# Side-chain changes in a minibinder against an ABM domain-containing protein

The target was an ABM domain-containing protein.

Target sequence: MRFIQIIESEGDATQELADVQGYAEMARGDDTVKVERVTVCSDRNRPGVVVSIAEFASWESAKQNDEHEITQEASEAAPDGTTYRDLDVHGVVEIGD

Starting binder sequence: MSIIERITAAVVAKFFYLVDQGAPRELARIYFRADLRLRKEQHNPEKVVEILKELEEETKPFN

All structures and binding outcomes described here were computed, and none was measured.

## Round 1: F15T/L36A

For the binder carrying F15T/L36A, predicted association was disfavored relative to the starting design, which remained the current lead. Both swaps shrank hydrophobic side chains, in helices 1 and 2 respectively. Neither design could be placed reliably on the target, so contacts could not explain the difference.

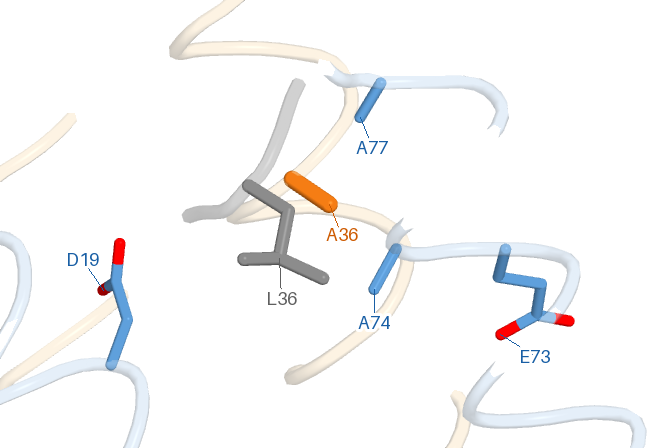
L36A near target Asp19, Glu73 and Ala77, with the old side chain gray, the new one orange and target residues blue. Dashes in these pictures mark polar contacts in a single prediction; only those that persist from model to model count as bonds in the text.

## Round 2: V12R/R29Y

After V12R/R29Y, the binder was predicted to bind far more tightly and became the current lead. A defined pose emerged, in which Arg12 on helix 1 formed a salt bridge with target Asp19 and a hydrogen bond to Gln15. Tyr29 on helix 2 lay against target Met26, Glu69 and Ile70 and hydrogen-bonded to Glu73. Its ring and hydroxyl plausibly suited this partly nonpolar, partly acidic patch, although neither swap was tested alone.

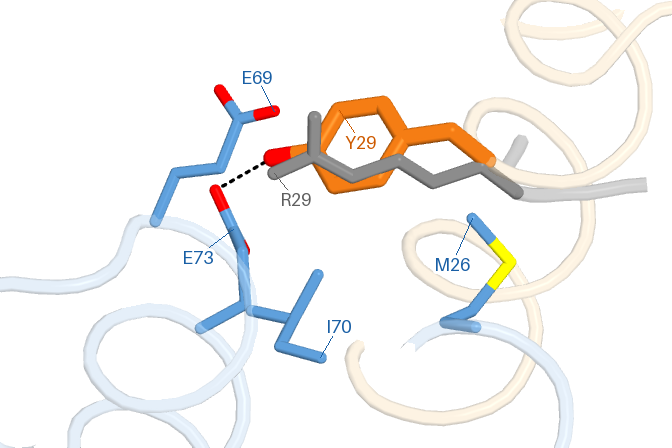
R29Y beside target Met26, Glu69, Ile70 and Glu73.

## Round 3: R33H/L36F/K40M

With R33H/L36F/K40M in helix 2, modelled binding worsened greatly, and the pose became uncertain. Lys40 had paired with target Asp80 and hydrogen-bonded to the Ala78 backbone, roles that methionine's side chain cannot fill. Phenylalanine may also have crowded the space Leu36 occupied among target Asp19, Glu73 and Ala77.

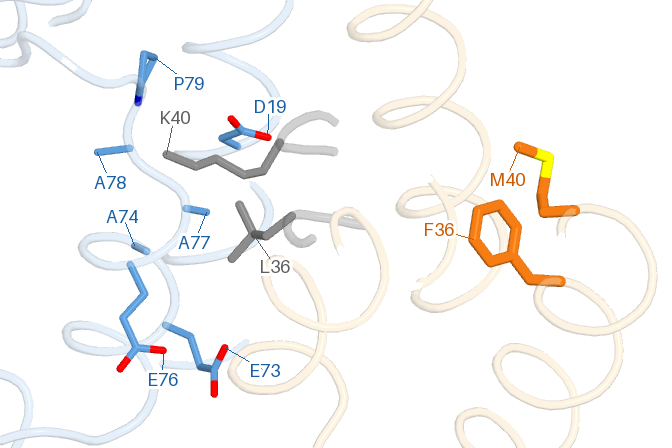
K40M/L36F laid onto the earlier pose, near target Asp19, Glu73, Ala77 and Ala78.

## Round 4: R12K/F16Y/K40L

The R12K/F16Y/K40L change hurt predicted binding badly, leaving no dependable pose. The helix 1 swaps were conservative, although tyrosine added a hydroxyl to a ring that had rested on target Gln21 and Gly22. Leu40 removed the charge facing target Asp80, a possible contributor to the loss.

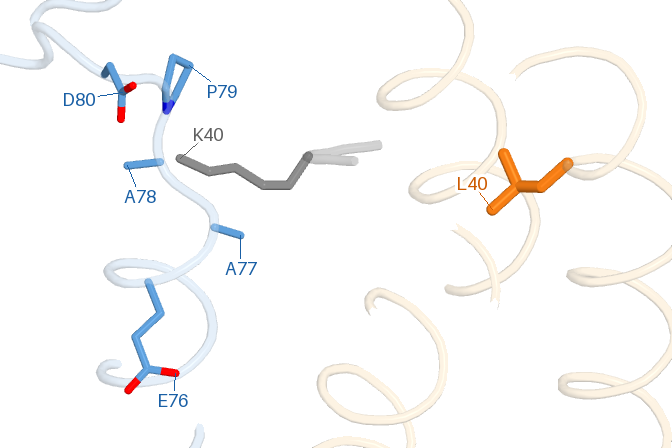
K40L superimposed on the earlier pose, near target Ala77, Ala78 and Asp80.

## Round 5: R25V/L36I/R39L

The computed consequence of R25V/L36I/R39L for complex formation was a large loss. On helix 2, Arg25 had formed a salt bridge with target Asp30, and Arg39 with target Asp19. Nonpolar replacements could not pair with these acids, which may explain why the binder's placement became unclear.

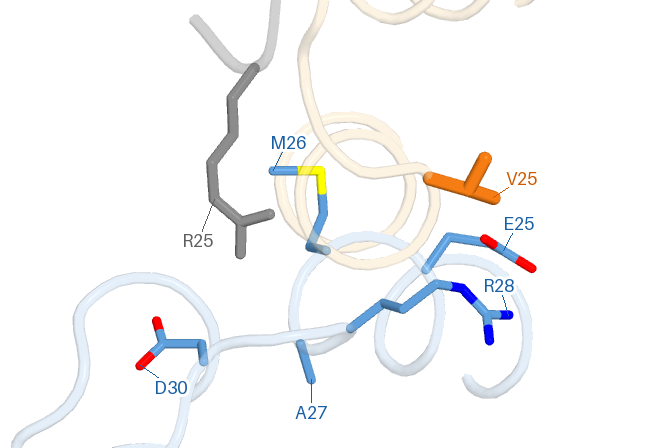
R25V laid onto the earlier pose, near target Met26 and Asp30.

## Round 6: R12P/R25K/L36I

Variant R12P/R25K/L36I had far lower predicted affinity than the current lead and no settled pose. Proline removed the Arg12 side chain that had engaged target Gln15 and Asp19, and probably distorted helix 1. The effects of the milder accompanying swaps could not be separated.

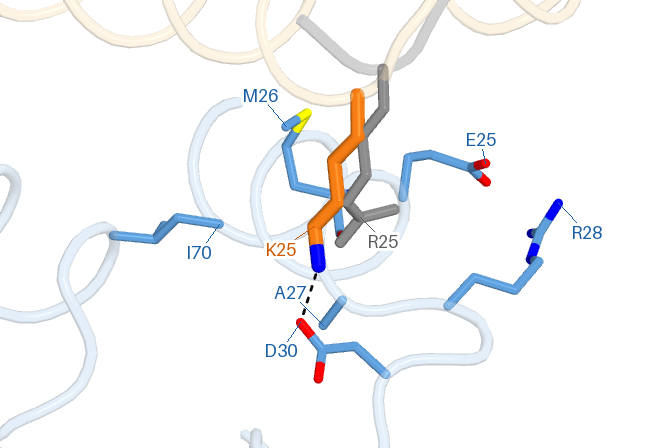
R25K near target Met26, Asp30 and Ile70.

## Round 7: R37A/R39G/K40A

For R37A/R39G/K40A, modelled association was strongly disfavored, with no reliable placement. The swaps stripped helix 2 of the positive charges paired with target Glu73, Asp19 and Asp80, respectively. This presumably left a poorer match to the acidic surface, and glycine may have loosened the helix.

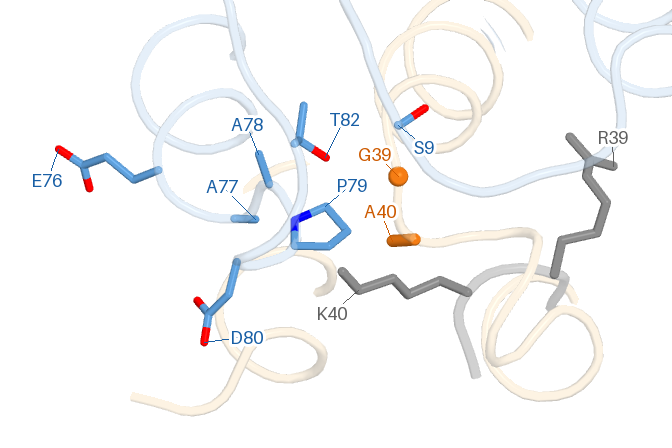
K40A/R39G near target Ala77, Ala78 and Asp80.

## Round 8: R33M/L36K/R39N

After R33M/L36K/R39N, the binder was expected to bind far more loosely, and its pose was unresolved. The arginines beside target Glu73 and Asp19 were gone. Lys36 supplied a charge near those acids, but may have been costly to bury where leucine had also touched target Ala77.

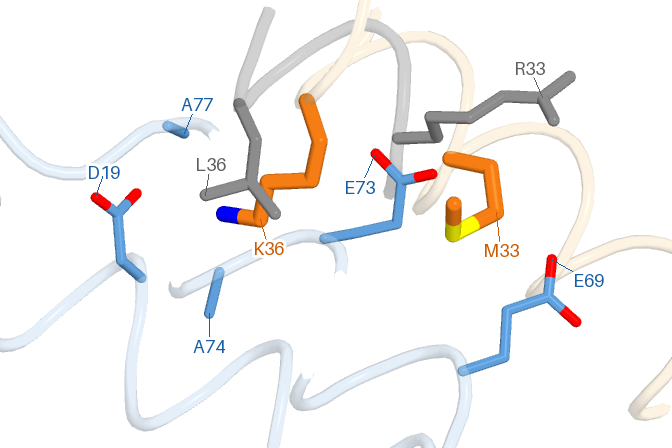
L36K/R33M near target Asp19, Glu73 and Ala77.

## Round 9: D35M/R39N/K53R

With D35M/R39N/K53R, predicted binding improved, and this variant became the current lead. Asp35 on helix 2 had sat close to target Asp19, so methionine probably relieved repulsion while only grazing the surface. Asn39 hydrogen-bonded to target Asp19 in place of the former salt bridge, and Arg53 on helix 3 made no lasting contact.

Elsewhere, binder Arg33 gained a salt bridge with target Glu73, and binder Gln42 a hydrogen bond to target Gln15. R39N had also appeared in round 8, showing how little a combined outcome reveals about one swap.

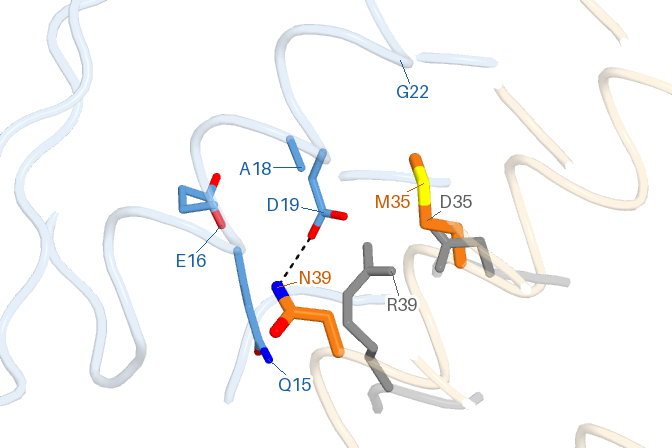
R39N/D35M beside target Gln15, Ala18, Asp19 and Gly22.

## Round 10: Y29E/K40L

The Y29E/K40L change severely hurt computed binding, and no clear pose remained. Glu29 replaced a ring with a negative charge that target Glu69 and Glu73 would probably repel. Leu40 could not supply lysine's side-chain hydrogen bond to the target backbone.

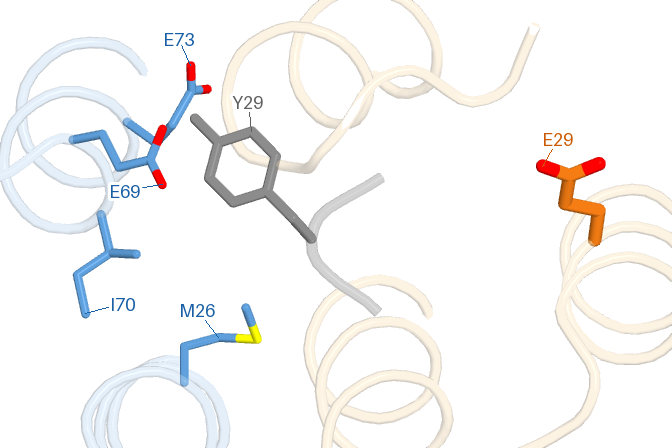
Y29E overlaid on the earlier pose, with target Met26, Glu69, Ile70 and Glu73.

## Round 11: R12E/F15L

R12E/F15L brought a large predicted loss in complex formation. Phe15 had spanned target Gly22, Glu25 and Met26, whereas leucine reached only Gly22, suggesting that the ring's breadth mattered. Glu12 touched target Ala18, by now Arg12's only contact, but added negative charge near an acidic helix. Binder Lys40 also lost its hold on target Ala78.

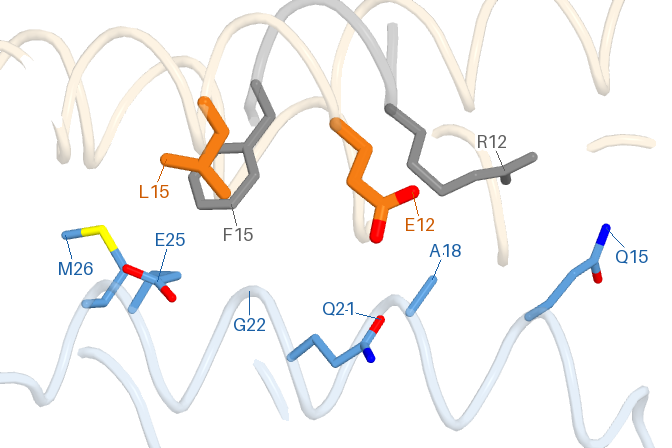
F15L/R12E near target Ala18, Gly22, Glu25 and Met26.

## Round 12: F16T/Y29N

Variant F16T/Y29N had much lower modelled affinity than the current lead and could not be positioned with confidence. Phe16 had covered target Gln21, Gly22 and Glu25, while Tyr29 had reached from target Met26 to Glu73. Small polar side chains probably could not cover either patch.

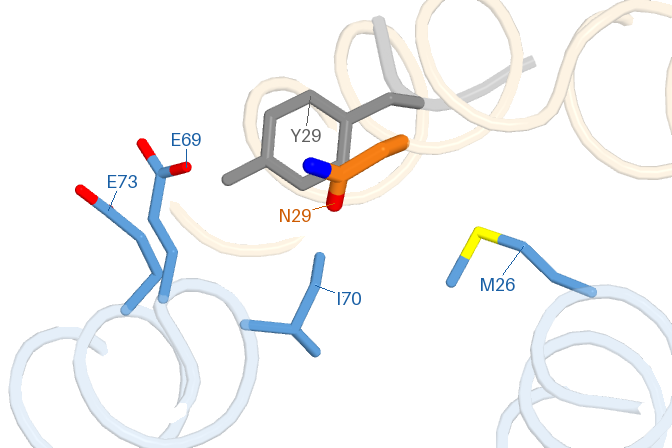
Y29N beside target Met26, Glu69, Ile70 and Glu73.

## Round 13: F16Q/Y29F/L36I

For the binder carrying F16Q/Y29F/L36I, predicted association was heavily disfavored. Gln16 merely brushed target Glu25, and Phe29 kept the ring contacts but lost the hydrogen bond to target Glu73. Ile36 retained leucine's neighbors, making the other swaps the likelier causes. Salt bridges gained by binder Arg12 and Lys40 evidently did not compensate.

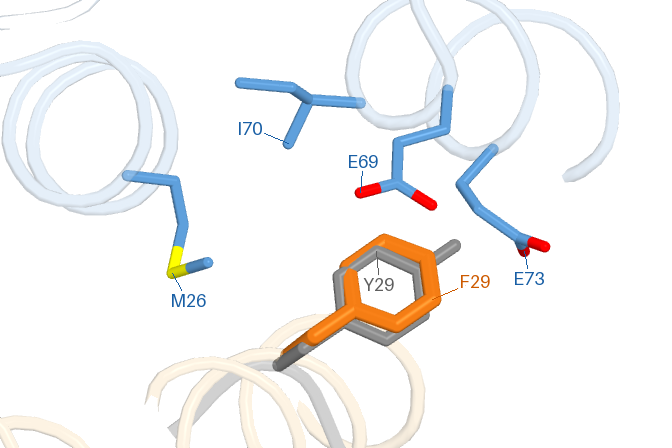
Y29F among target Met26, Glu69, Ile70 and Glu73.

## Round 14: F15V/Y29F/R37E

After F15V/Y29F/R37E, the binder was predicted to bind much more weakly. Val15 reached only target Met26, Phe29 again lacked the hydrogen bond to target Glu73, and Glu37 placed a like charge near that same acid. Any of these could have outweighed a new salt bridge between binder Asp20 and target Arg28.

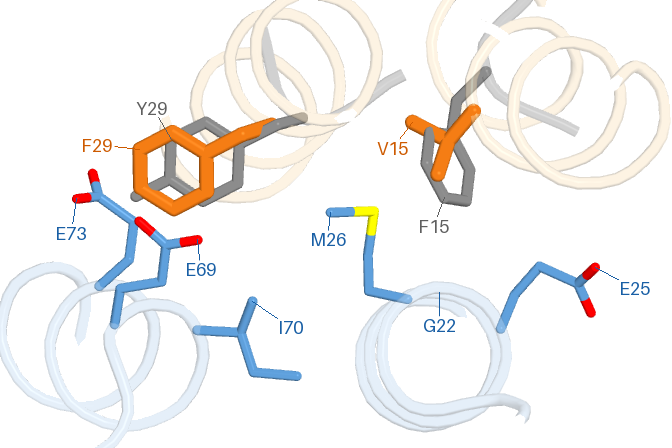
Y29F/F15V near target Gly22, Met26, Ile70 and Glu73.

## Round 15: F15I/A28S/R37H

With F15I/A28S/R37H, computed binding worsened sharply, and the pose was indeterminate. Binder Phe15 and Ala28 had both contacted target Met26. Losing the ring and adding a polar serine may have left that hydrophobic side chain less well covered. Binder Arg37 had only skimmed target Ala77.

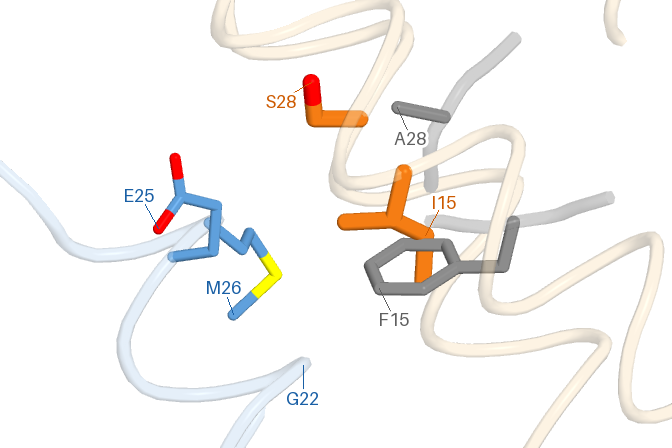
F15I/A28S beside target Gly22, Glu25 and Met26.

## Round 16: R25E/A28L/F32G

The R25E/A28L/F32G change in helix 2 greatly hurt predicted binding, giving no trustworthy pose. Phe32 had bridged the target helices through Gly22, Tyr23, Met26 and Ile70, so glycine probably left a cavity. Glu25 also reversed the charge of a residue that had hydrogen-bonded to the backbone of target Met26.

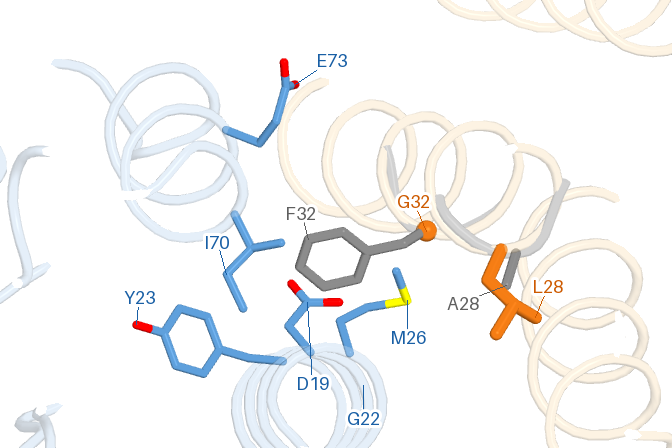
F32G/A28L laid onto the earlier pose, near target Gly22, Tyr23, Met26 and Ile70.

## Round 17: F15M/F32L/K40R

The modelled result of F15M/F32L/K40R was a large loss in complex formation. Although the swaps preserved hydrophobicity or charge, no convincing pose survived. The surface around target Gly22 and Met26 may prefer flat rings to aliphatic chains, though the bulkier arginine at binder position 40 could also have contributed.

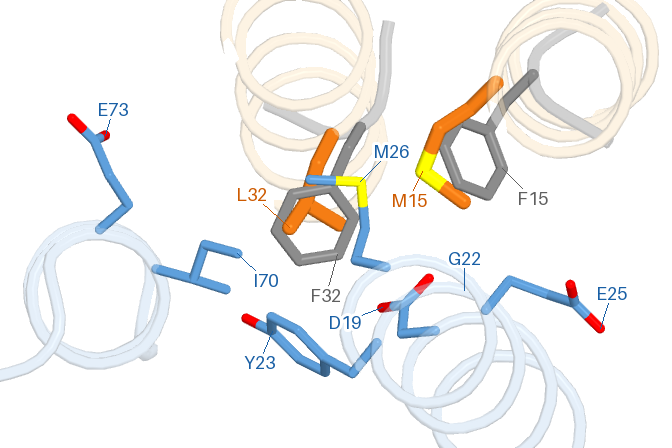
F32L/F15M near target Gly22, Tyr23, Met26 and Ile70.

## Round 18: T8I/R25Y/A28R

Variant T8I/R25Y/A28R had higher predicted affinity and became the current lead. Tyr25 lost arginine's hydrogen bond to the target Met26 backbone but still lay against that residue, and added packing and a hydrogen bond at target Glu69. Arg28 maintained contact with target Met26, while Ile8 on helix 1 lightly touched target Gln15. The tyrosine's reach across both target helices may have outweighed losses elsewhere, including the salt bridge from binder Arg33, but its contribution was not isolated.

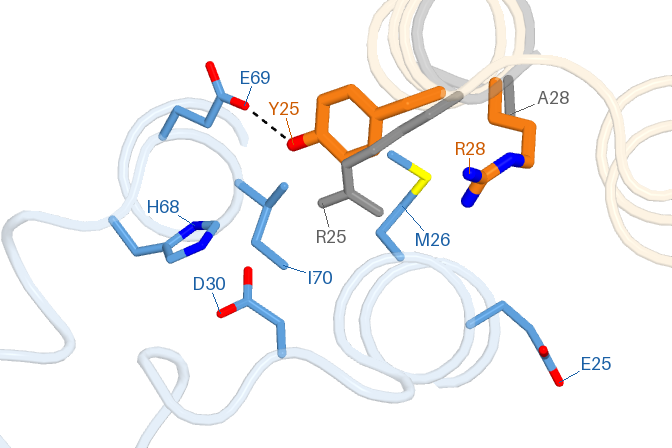
R25Y/A28R near target Glu25, Met26 and Glu69.

## Round 19: Y29R/N39R/E46S

For Y29R/N39R/E46S, computed association was disfavored relative to the current lead. Arg29 formed salt bridges with target Glu69 and Glu73, as did Arg39 with target Glu16 and Asp19, while Ser46 on helix 3 stayed off the interface. However, position 29 lost contact with target Ile70, and Leu36 shifted from target Glu73 to Ala77. Added charge pairing apparently did not make up for the altered packing.

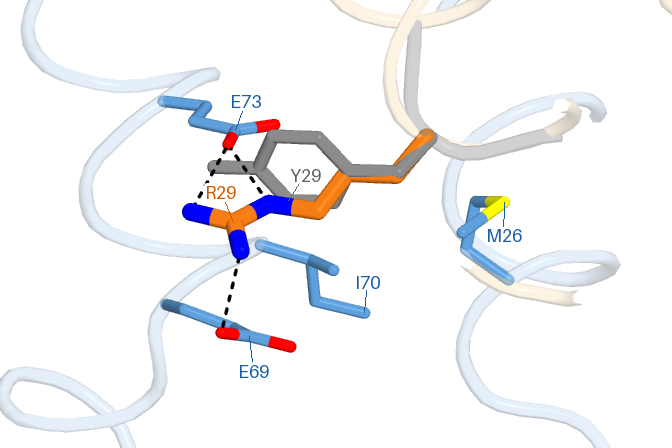
Y29R beside target Met26, Glu69, Ile70 and Glu73.

## What the predictions favor

The best design came from round 18. It combined V12R/R29Y, D35M/R39N/K53R and T8I/R25Y/A28R, and was predicted to bind far better than the start, with a confidently modelled interface.

Final binder sequence: MSIIERIIAAVRAKFFYLVDQGAPYELRYIYFRAMLRLNKEQHNPEKVVEILRELEEETKPFN

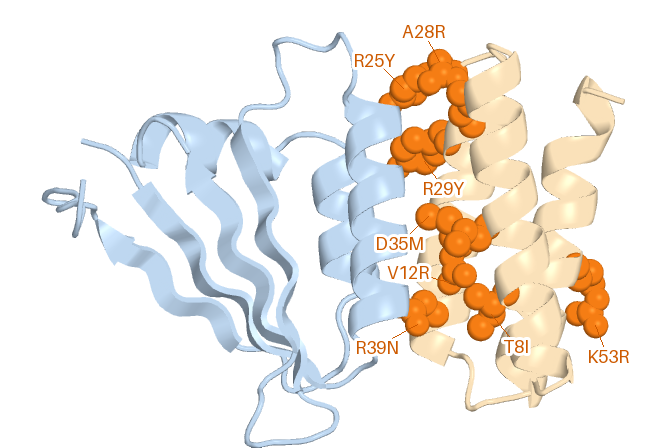
The final complex, with the target pale blue, the binder pale orange and side chains that differ from the start as orange spheres.

The predictions favor an aromatic core over target Gly22, Met26 and Ile70: phenylalanines at binder positions 15, 16 and 32, and tyrosines at 25 and 29 that hydrogen-bond to target Glu69 and Glu73. Around it, they favor arginine at 12, 28 and 33, an uncharged residue at 35, leucine at 36, a hydrogen-bond donor at 39 facing target Asp19, and lysine at 40 reaching the target backbone.

They disfavor shrinking the core rings, placing acids near target Asp19 or Glu73, and trading aromatic packing for salt bridges. Because every round combined swaps, these preferences for individual positions remain inferences.